Designing a minibinder for the bacterial RNA-binding protein KhpA

Target sequence: MADQVEDIVSLVESVVVPLIDYPDEFEIVGNETDGTLLVEMRVNPEDAGKVIGRQGRVIKAIRTLARAAASRANMHVEVELLD

Starting binder: DEERRIIAELRELLRRLRRYFREALAAMRENDPETFRRNAEDIIELFREVLAALERKIRELKEGDEEARRELEELLRRFADALIRFIARVRRAQ

Folding the sequences together gives this model.
């Protein structure tokens, strides 16, 4: 069901949007193929560092949360911040 | 009108955050306690940063709708309480 994909995308959105200064430029899309969900997002370039965080700790935490949610749905997830 | 839109967006965001945080923690604890322990500090830091950002956005709201501000502050407090419970679970897992 697509509901589980939407839940994972919404989870990622809900933690990213508070961290950024230009939420109107935020884009996110999830595409599922053969049990793998690819979540791709874009932010204003000035916000990229806020989503990555020091030593990549923010994006790492986002990936950990997404993987936990995806595991419950028997899916693998990759989260990418695009240029 | 713009302020009203921002308040509505913050309200919905805070409700979703609390729900998703609770669900993600349950999944981590149930499926992989070792990964839960290893990644707990990064999760705590993420949500601490999210809370700080939301507190700032609520504080920057224009004066005029004191009841809406109080509602948002209560939702933020509930999210912070969920984070406190997560920290306690991390300490028990150690």
């Amino acid at each position: 069901m697509a509901d589980q994909v939407e839940d994972i995308v919404s989870l990622v959105e809900s933690v990213v949007v508070p961290l950024i200064d230009y939420p109107d430029e935020f884009e996110i899309v999830g595409n599922e193929t053969d049990g793998t969900l690819l979540v791709e997002m874009r932010v204003n370039p000035e916000d990229a560092g806020k989503v990555i965080g020091r030593q990549g700790r923010v994006i790492k935490a986002i990936r950990t949360l997404a993987r936990a949610a995806a595991s419950r749905a028997n899916m693998h997830v990759e989260v990418e911040l695009l240029d | 009108d713009e302020e009203r839109r921002i308040i509505a967006e913050l309200r919905e965001l805070l409700r979703r955050l609390r729900r998703y945080f609770r669900e993600a923690l349950a999944a981590m604890r149930e499926n992989d306690p070792e990964t839960f322990r290893r990644n707990a500090e990064d999760i705590i830091e993420l949500f601490r940063e999210v809370l700080a950002a939301l507190e700032r956005k609520i504080r920057e709201l224009k004066e005029g709708d004191e009841e809406a501000r109080r509602e948002l502050e209560e939702l933020l407090r509930r999210f912070a309480d969920a984070l406190i419970r997560f920290i306690a679970r991390v300490r028990r897992a150690q």

All structures and binding outcomes here are computed predictions, and none is a measurement.

1. Is it correct to say that E23F outperforms the starting binder, our first template? Prediction: Incorrect; performance is on par. In the first helix, E23 only grazes target R72, while phenylalanine packs against both R72 and A69. Binder E30 gains a salt bridge to R72, but binder Y20 loses its hydrogen bond to target S10, so the changes may cancel. The template stays.

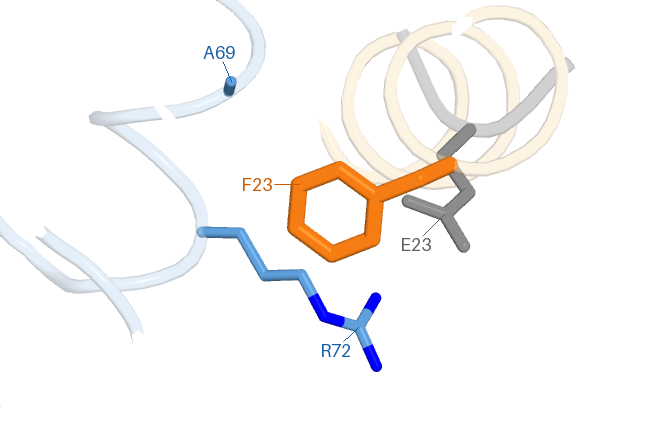
E23F beside target A69 and R72, with the old side chain gray, the new one orange and target residues blue. Dashes in these pictures mark polar contacts in a single prediction; the text goes by what most predictions agree on, which may be fewer bonds.

2. True or false: L17K strengthens binding to the target. Prediction: False; binding gets far weaker. The first-helix leucine rests on target S14 and V15, whereas lysine finds no lasting contact. Binder R16 and Y20 lose their hydrogen bonds to target S10, and binder F47 leaves target V15. A charge probably fits poorly in this largely nonpolar spot. The mutation is dropped.

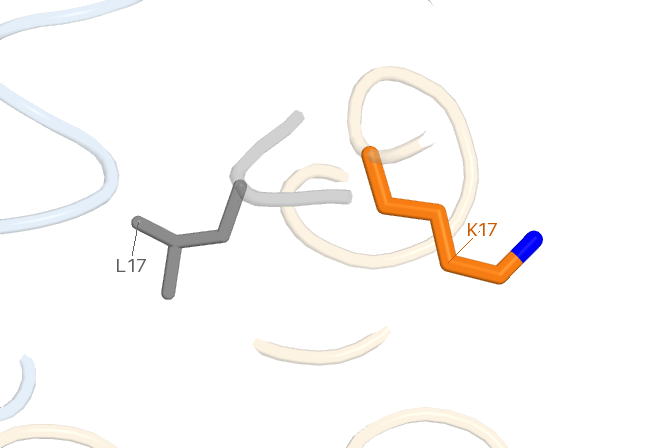
L17K, with the old binder overlaid on the new pose and no target residue near enough to show.

3. Would L13Q disrupt binding? Prediction: No, it greatly enhances binding. This first-helix position trades leucine's contacts with target S14 and P18 for glutamine's contact with V17. Binder R16 swaps its hydrogen bond to target S10 for a salt bridge with E13, and binder A24 reaches target L65. A polar side chain may let the helix settle more favorably, although the contacts hardly explain so large a gain. L13Q joins the template.

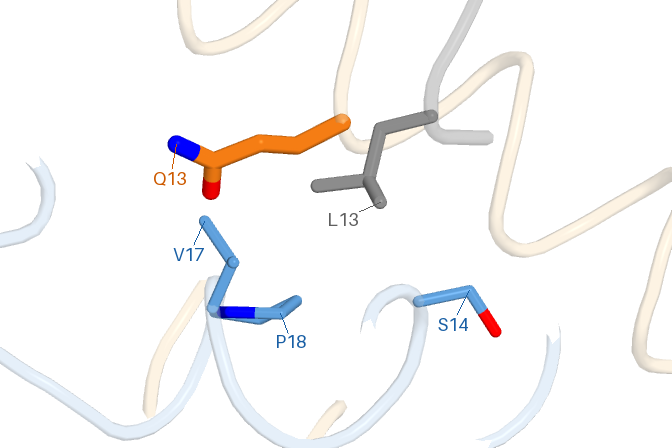
L13Q with target S14, V17 and P18.

4. Is the E49R variant likely to gain or lose affinity? Prediction: Likely to lose affinity. In the second helix, glutamate only brushes target L19 and V58. Arginine packs against V58, but binder Q13 loses target V17 and binder E30 stops packing on target R72. A positive charge may be unwelcome near the target's R57 and K60. The template keeps E49.

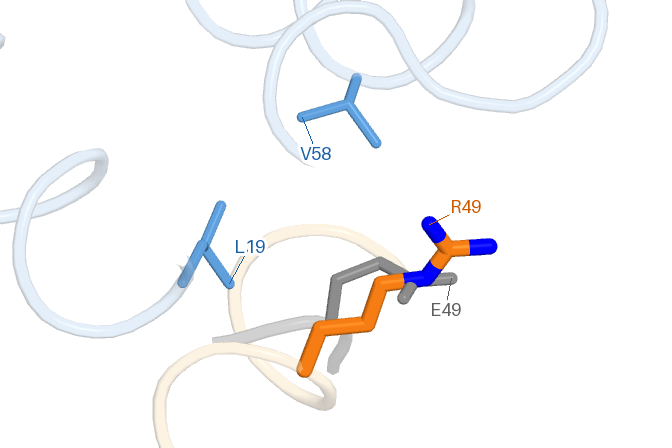
E49R with target L19 and V58.

5. Is E23F likely to hurt the interaction now that the template carries Q13? Prediction: No, it should help. Where glutamate skims target R72, the ring now lies against D7, L11 and A69, and binder A27 also reaches A69. Covering nonpolar L11 plausibly explains the difference from trial 1: a mutation's value can depend on the rest of the binder. E23F is carried forward.

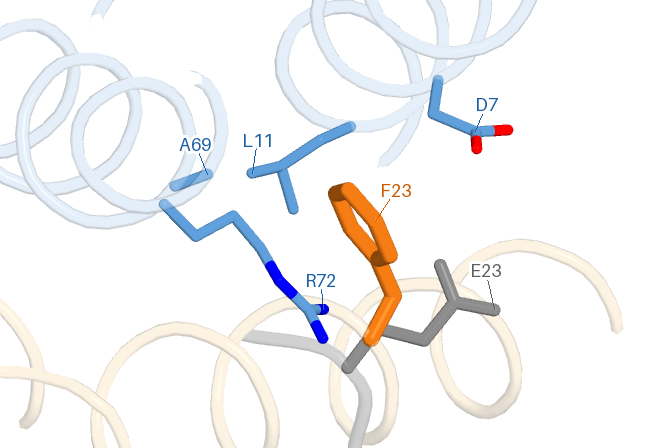
E23F with target D7, L11, A69 and R72.

6. Any binding benefit from A53S? Prediction: No benefit, no harm. Serine keeps this second-helix alanine's contact with target L19 and adds a hydrogen bond to the backbone of P18. That bond may merely replace one to water. The template keeps alanine.

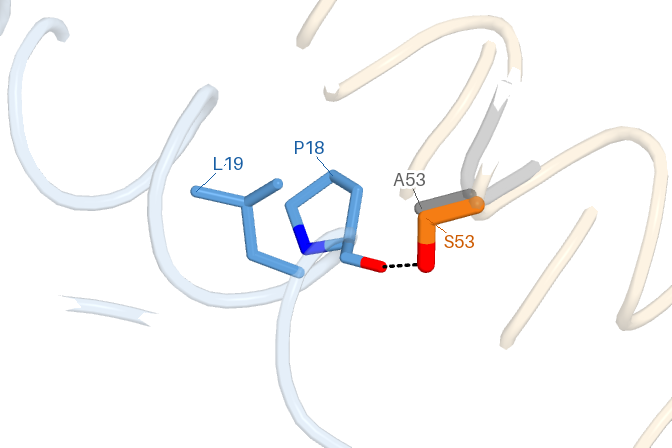
A53S with target P18 and L19.

7. Does the E30Q variant outperform the template? Prediction: No; performance is on par. Near the end of the first helix, glutamate's salt bridge to target R72 becomes a hydrogen bond, and their packing persists. The charge pairing seems dispensable. E30 stays.

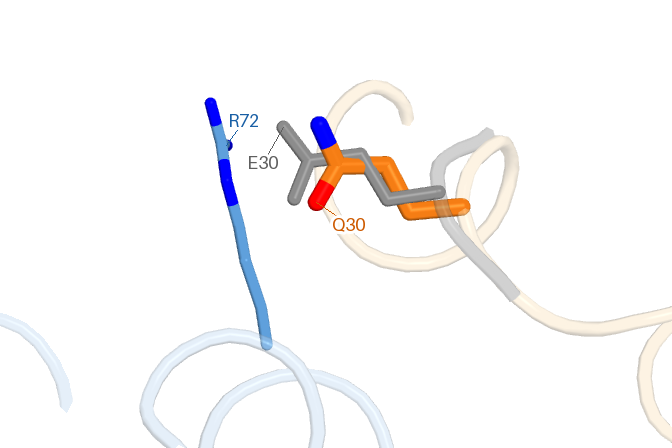
E30Q with target R72.

8. True or false: A52E strengthens binding. Prediction: False; binding is essentially unchanged. Neither residue at this second-helix position holds a contact with the target, so the added charge probably faces solvent. The mutation is not kept.

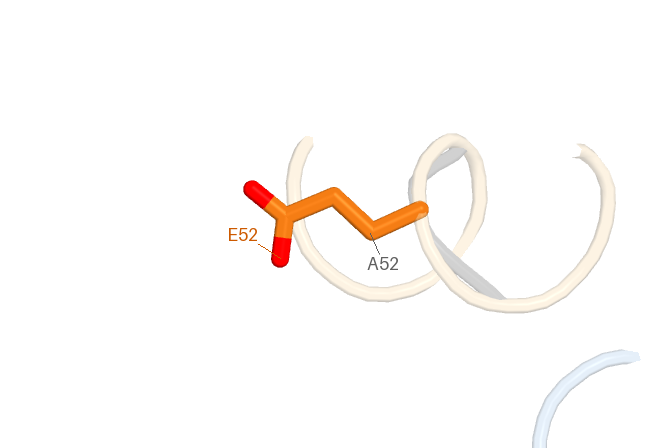
A52E, with no target residue close enough to draw.

9. Would N31M+R89E disrupt binding? Prediction: No, the pair enhances it. In the loop after the first helix, asparagine's hydrogen bond to target S71 gives way to methionine's faint contact with T64 and A68. Position 89, in the third helix, stays clear of the target with either residue. Binder Y20, A27 and M28 gain contacts with target D7, A68 and L65 respectively, while binder A24 and L46 each lose one. The first helix may sit better, but neither mutation can be credited alone. Both enter the template.

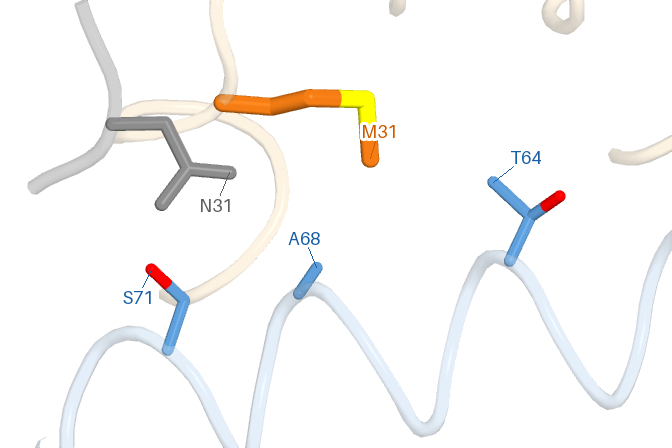
N31M with target T64, A68 and S71.

10. Should V50M gain or lose affinity? Prediction: It is likely to lose affinity. This second-helix valine nestles among target V15, P18 and L19. Methionine misses P18, while binder F47 loses target V15 and binder R16 and Y20 also shed contacts. The long, flexible chain probably fits less snugly than a compact, branched one. V50 stays.

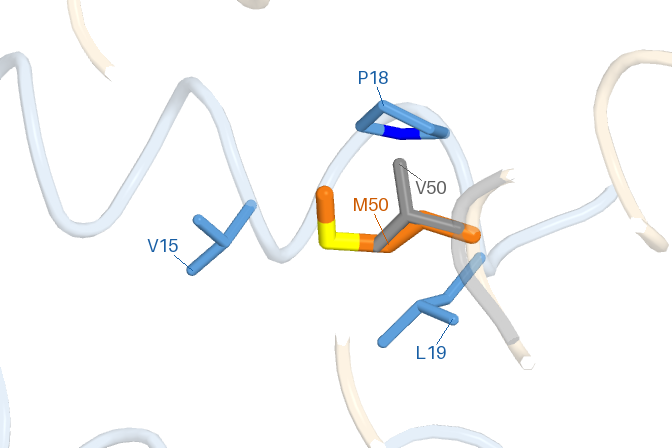
V50M with target V15, P18 and L19.

11. Is R16A+V50I likely to hurt the interaction? Prediction: No, it probably stays the same. In the first helix, alanine gives up arginine's hydrogen bond to target S10 and salt bridge to E13, and only grazes S14. Isoleucine, branched like valine, retains target V15, P18 and L19. Both mutations may be harmless, or one may offset the other. Neither is kept.

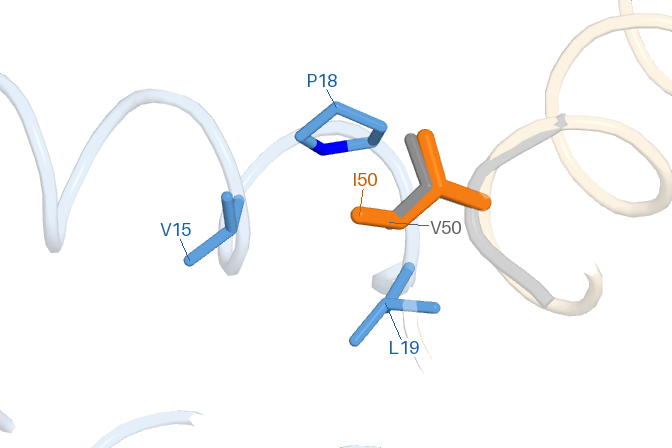
V50I with target V15, P18 and L19.

12. Any binding benefit from E30R? Prediction: Neither benefit nor harm. Arginine still packs against target R72, but places a like charge where the salt bridge was, and binder M31 settles onto target A68. Together with E30Q, this suggests that charge matters little here. The template is unchanged.

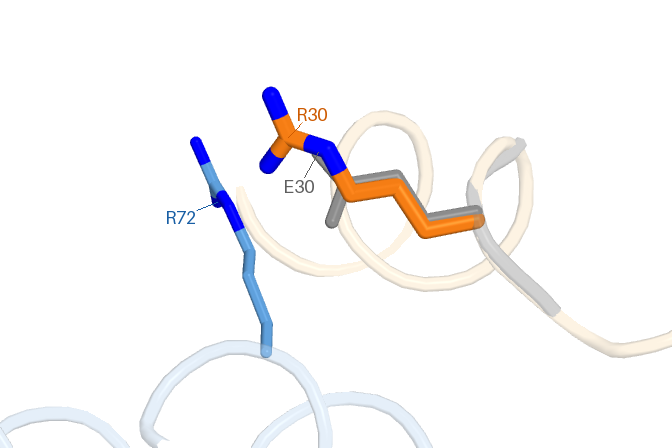
E30R with target R72.

13. Is it correct to say that A27S outperforms the template? Prediction: Incorrect; the two are on par. Serine sits against target A68 and A69 just as this first-helix alanine does, though binder Y20 loses target D7. Either small side chain apparently fits. A27 stays.

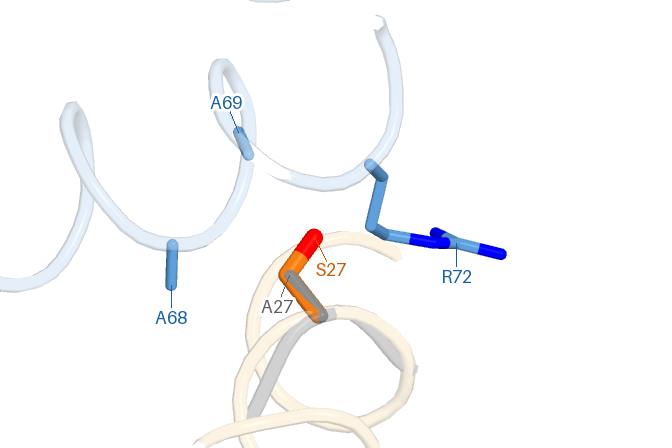
A27S with target A68, A69 and R72.

14. True or false: A53S+A93G strengthens binding. Prediction: False; binding hardly changes. Serine again hydrogen-bonds to the backbone of target P18, this time losing the L19 contact. Position 93, at the end of the third helix, has no stable target contact before or after. Neither mutation is adopted.

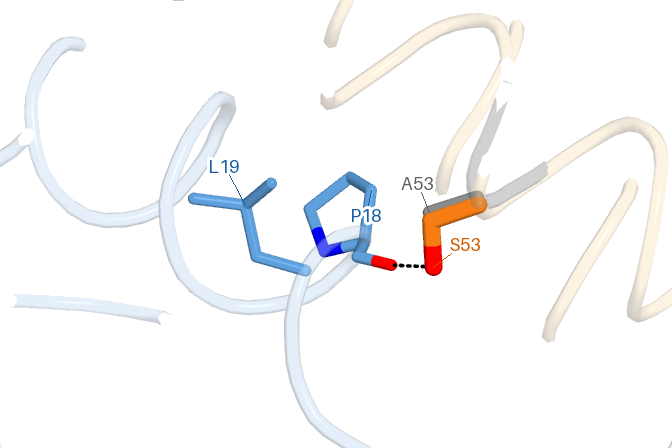
A53S with target P18 and L19.

15. Would Y20L disrupt binding? Prediction: Yes, binding is weakened. The first-helix tyrosine spans target D7, S10, L11 and S14, while leucine reaches only the last two. Binder F23 also loses target D7, and binder F47 loses target V15 and L65. The broad ring probably covers more of the target helix and supports neighboring side chains. Y20 stays.

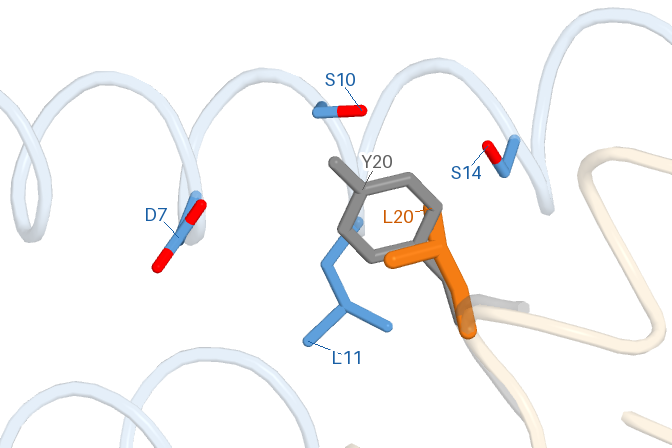
Y20L with target D7, S10, L11 and S14.

16. Is A53S alone likely to gain or lose affinity on this template? Prediction: Likely neither; affinity probably holds. Serine exchanges alanine's packing on target L19 for the hydrogen bond to the P18 backbone, apparently an even trade. The template keeps A53.

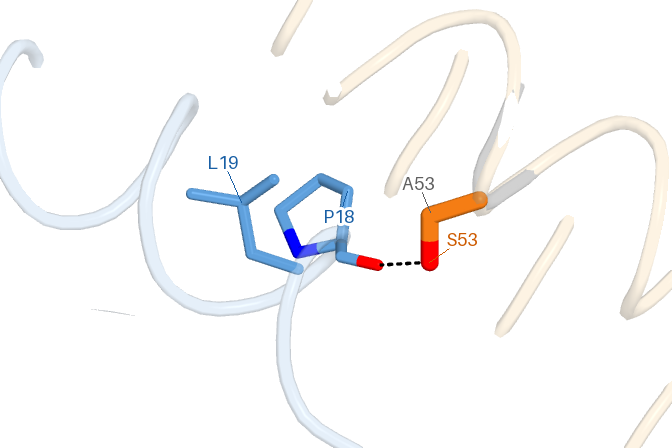
A53S with target P18 and L19.

The best design carries L13Q+E23F+N31M+R89E and is predicted to bind far better than the starting binder.

Final binder: DEERRIIAELREQLRRLRRYFRFALAAMREMDPETFRRNAEDIIELFREVLAALERKIRELKEGDEEARRELEELLRRFADALIRFIAEVRRAQ

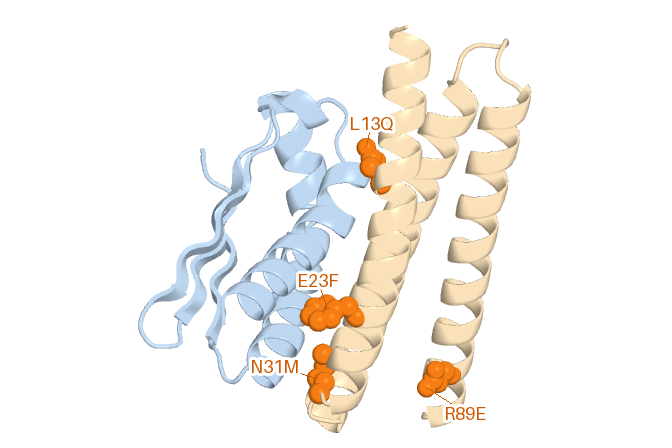
The final complex, with the target pale blue, the binder pale orange and side chains that differ from the start as orange spheres.

For KhpA, the predictions favor close, mostly nonpolar packing from two binder helices. In the first, they favor glutamine over leucine at 13, beside target V17, and aromatic rings at 20 and, once Q13 is present, 23, both covering target L11. Small side chains fit at 27, against target A68 and A69. In the second helix, a branched nonpolar residue suits 50, among target V15, P18 and L19. Binder I43, L46 and F47, though never varied, extend this packing across target V15, A61, I62 and L65. M31 and E89 are favored only as a pair.

The charge at 30 and an extra hydrogen bond at 53 make little predicted difference. The choices to avoid, each predicted to weaken binding, are lysine at 17, arginine at 49, methionine at 50 and leucine in place of the ring at 20.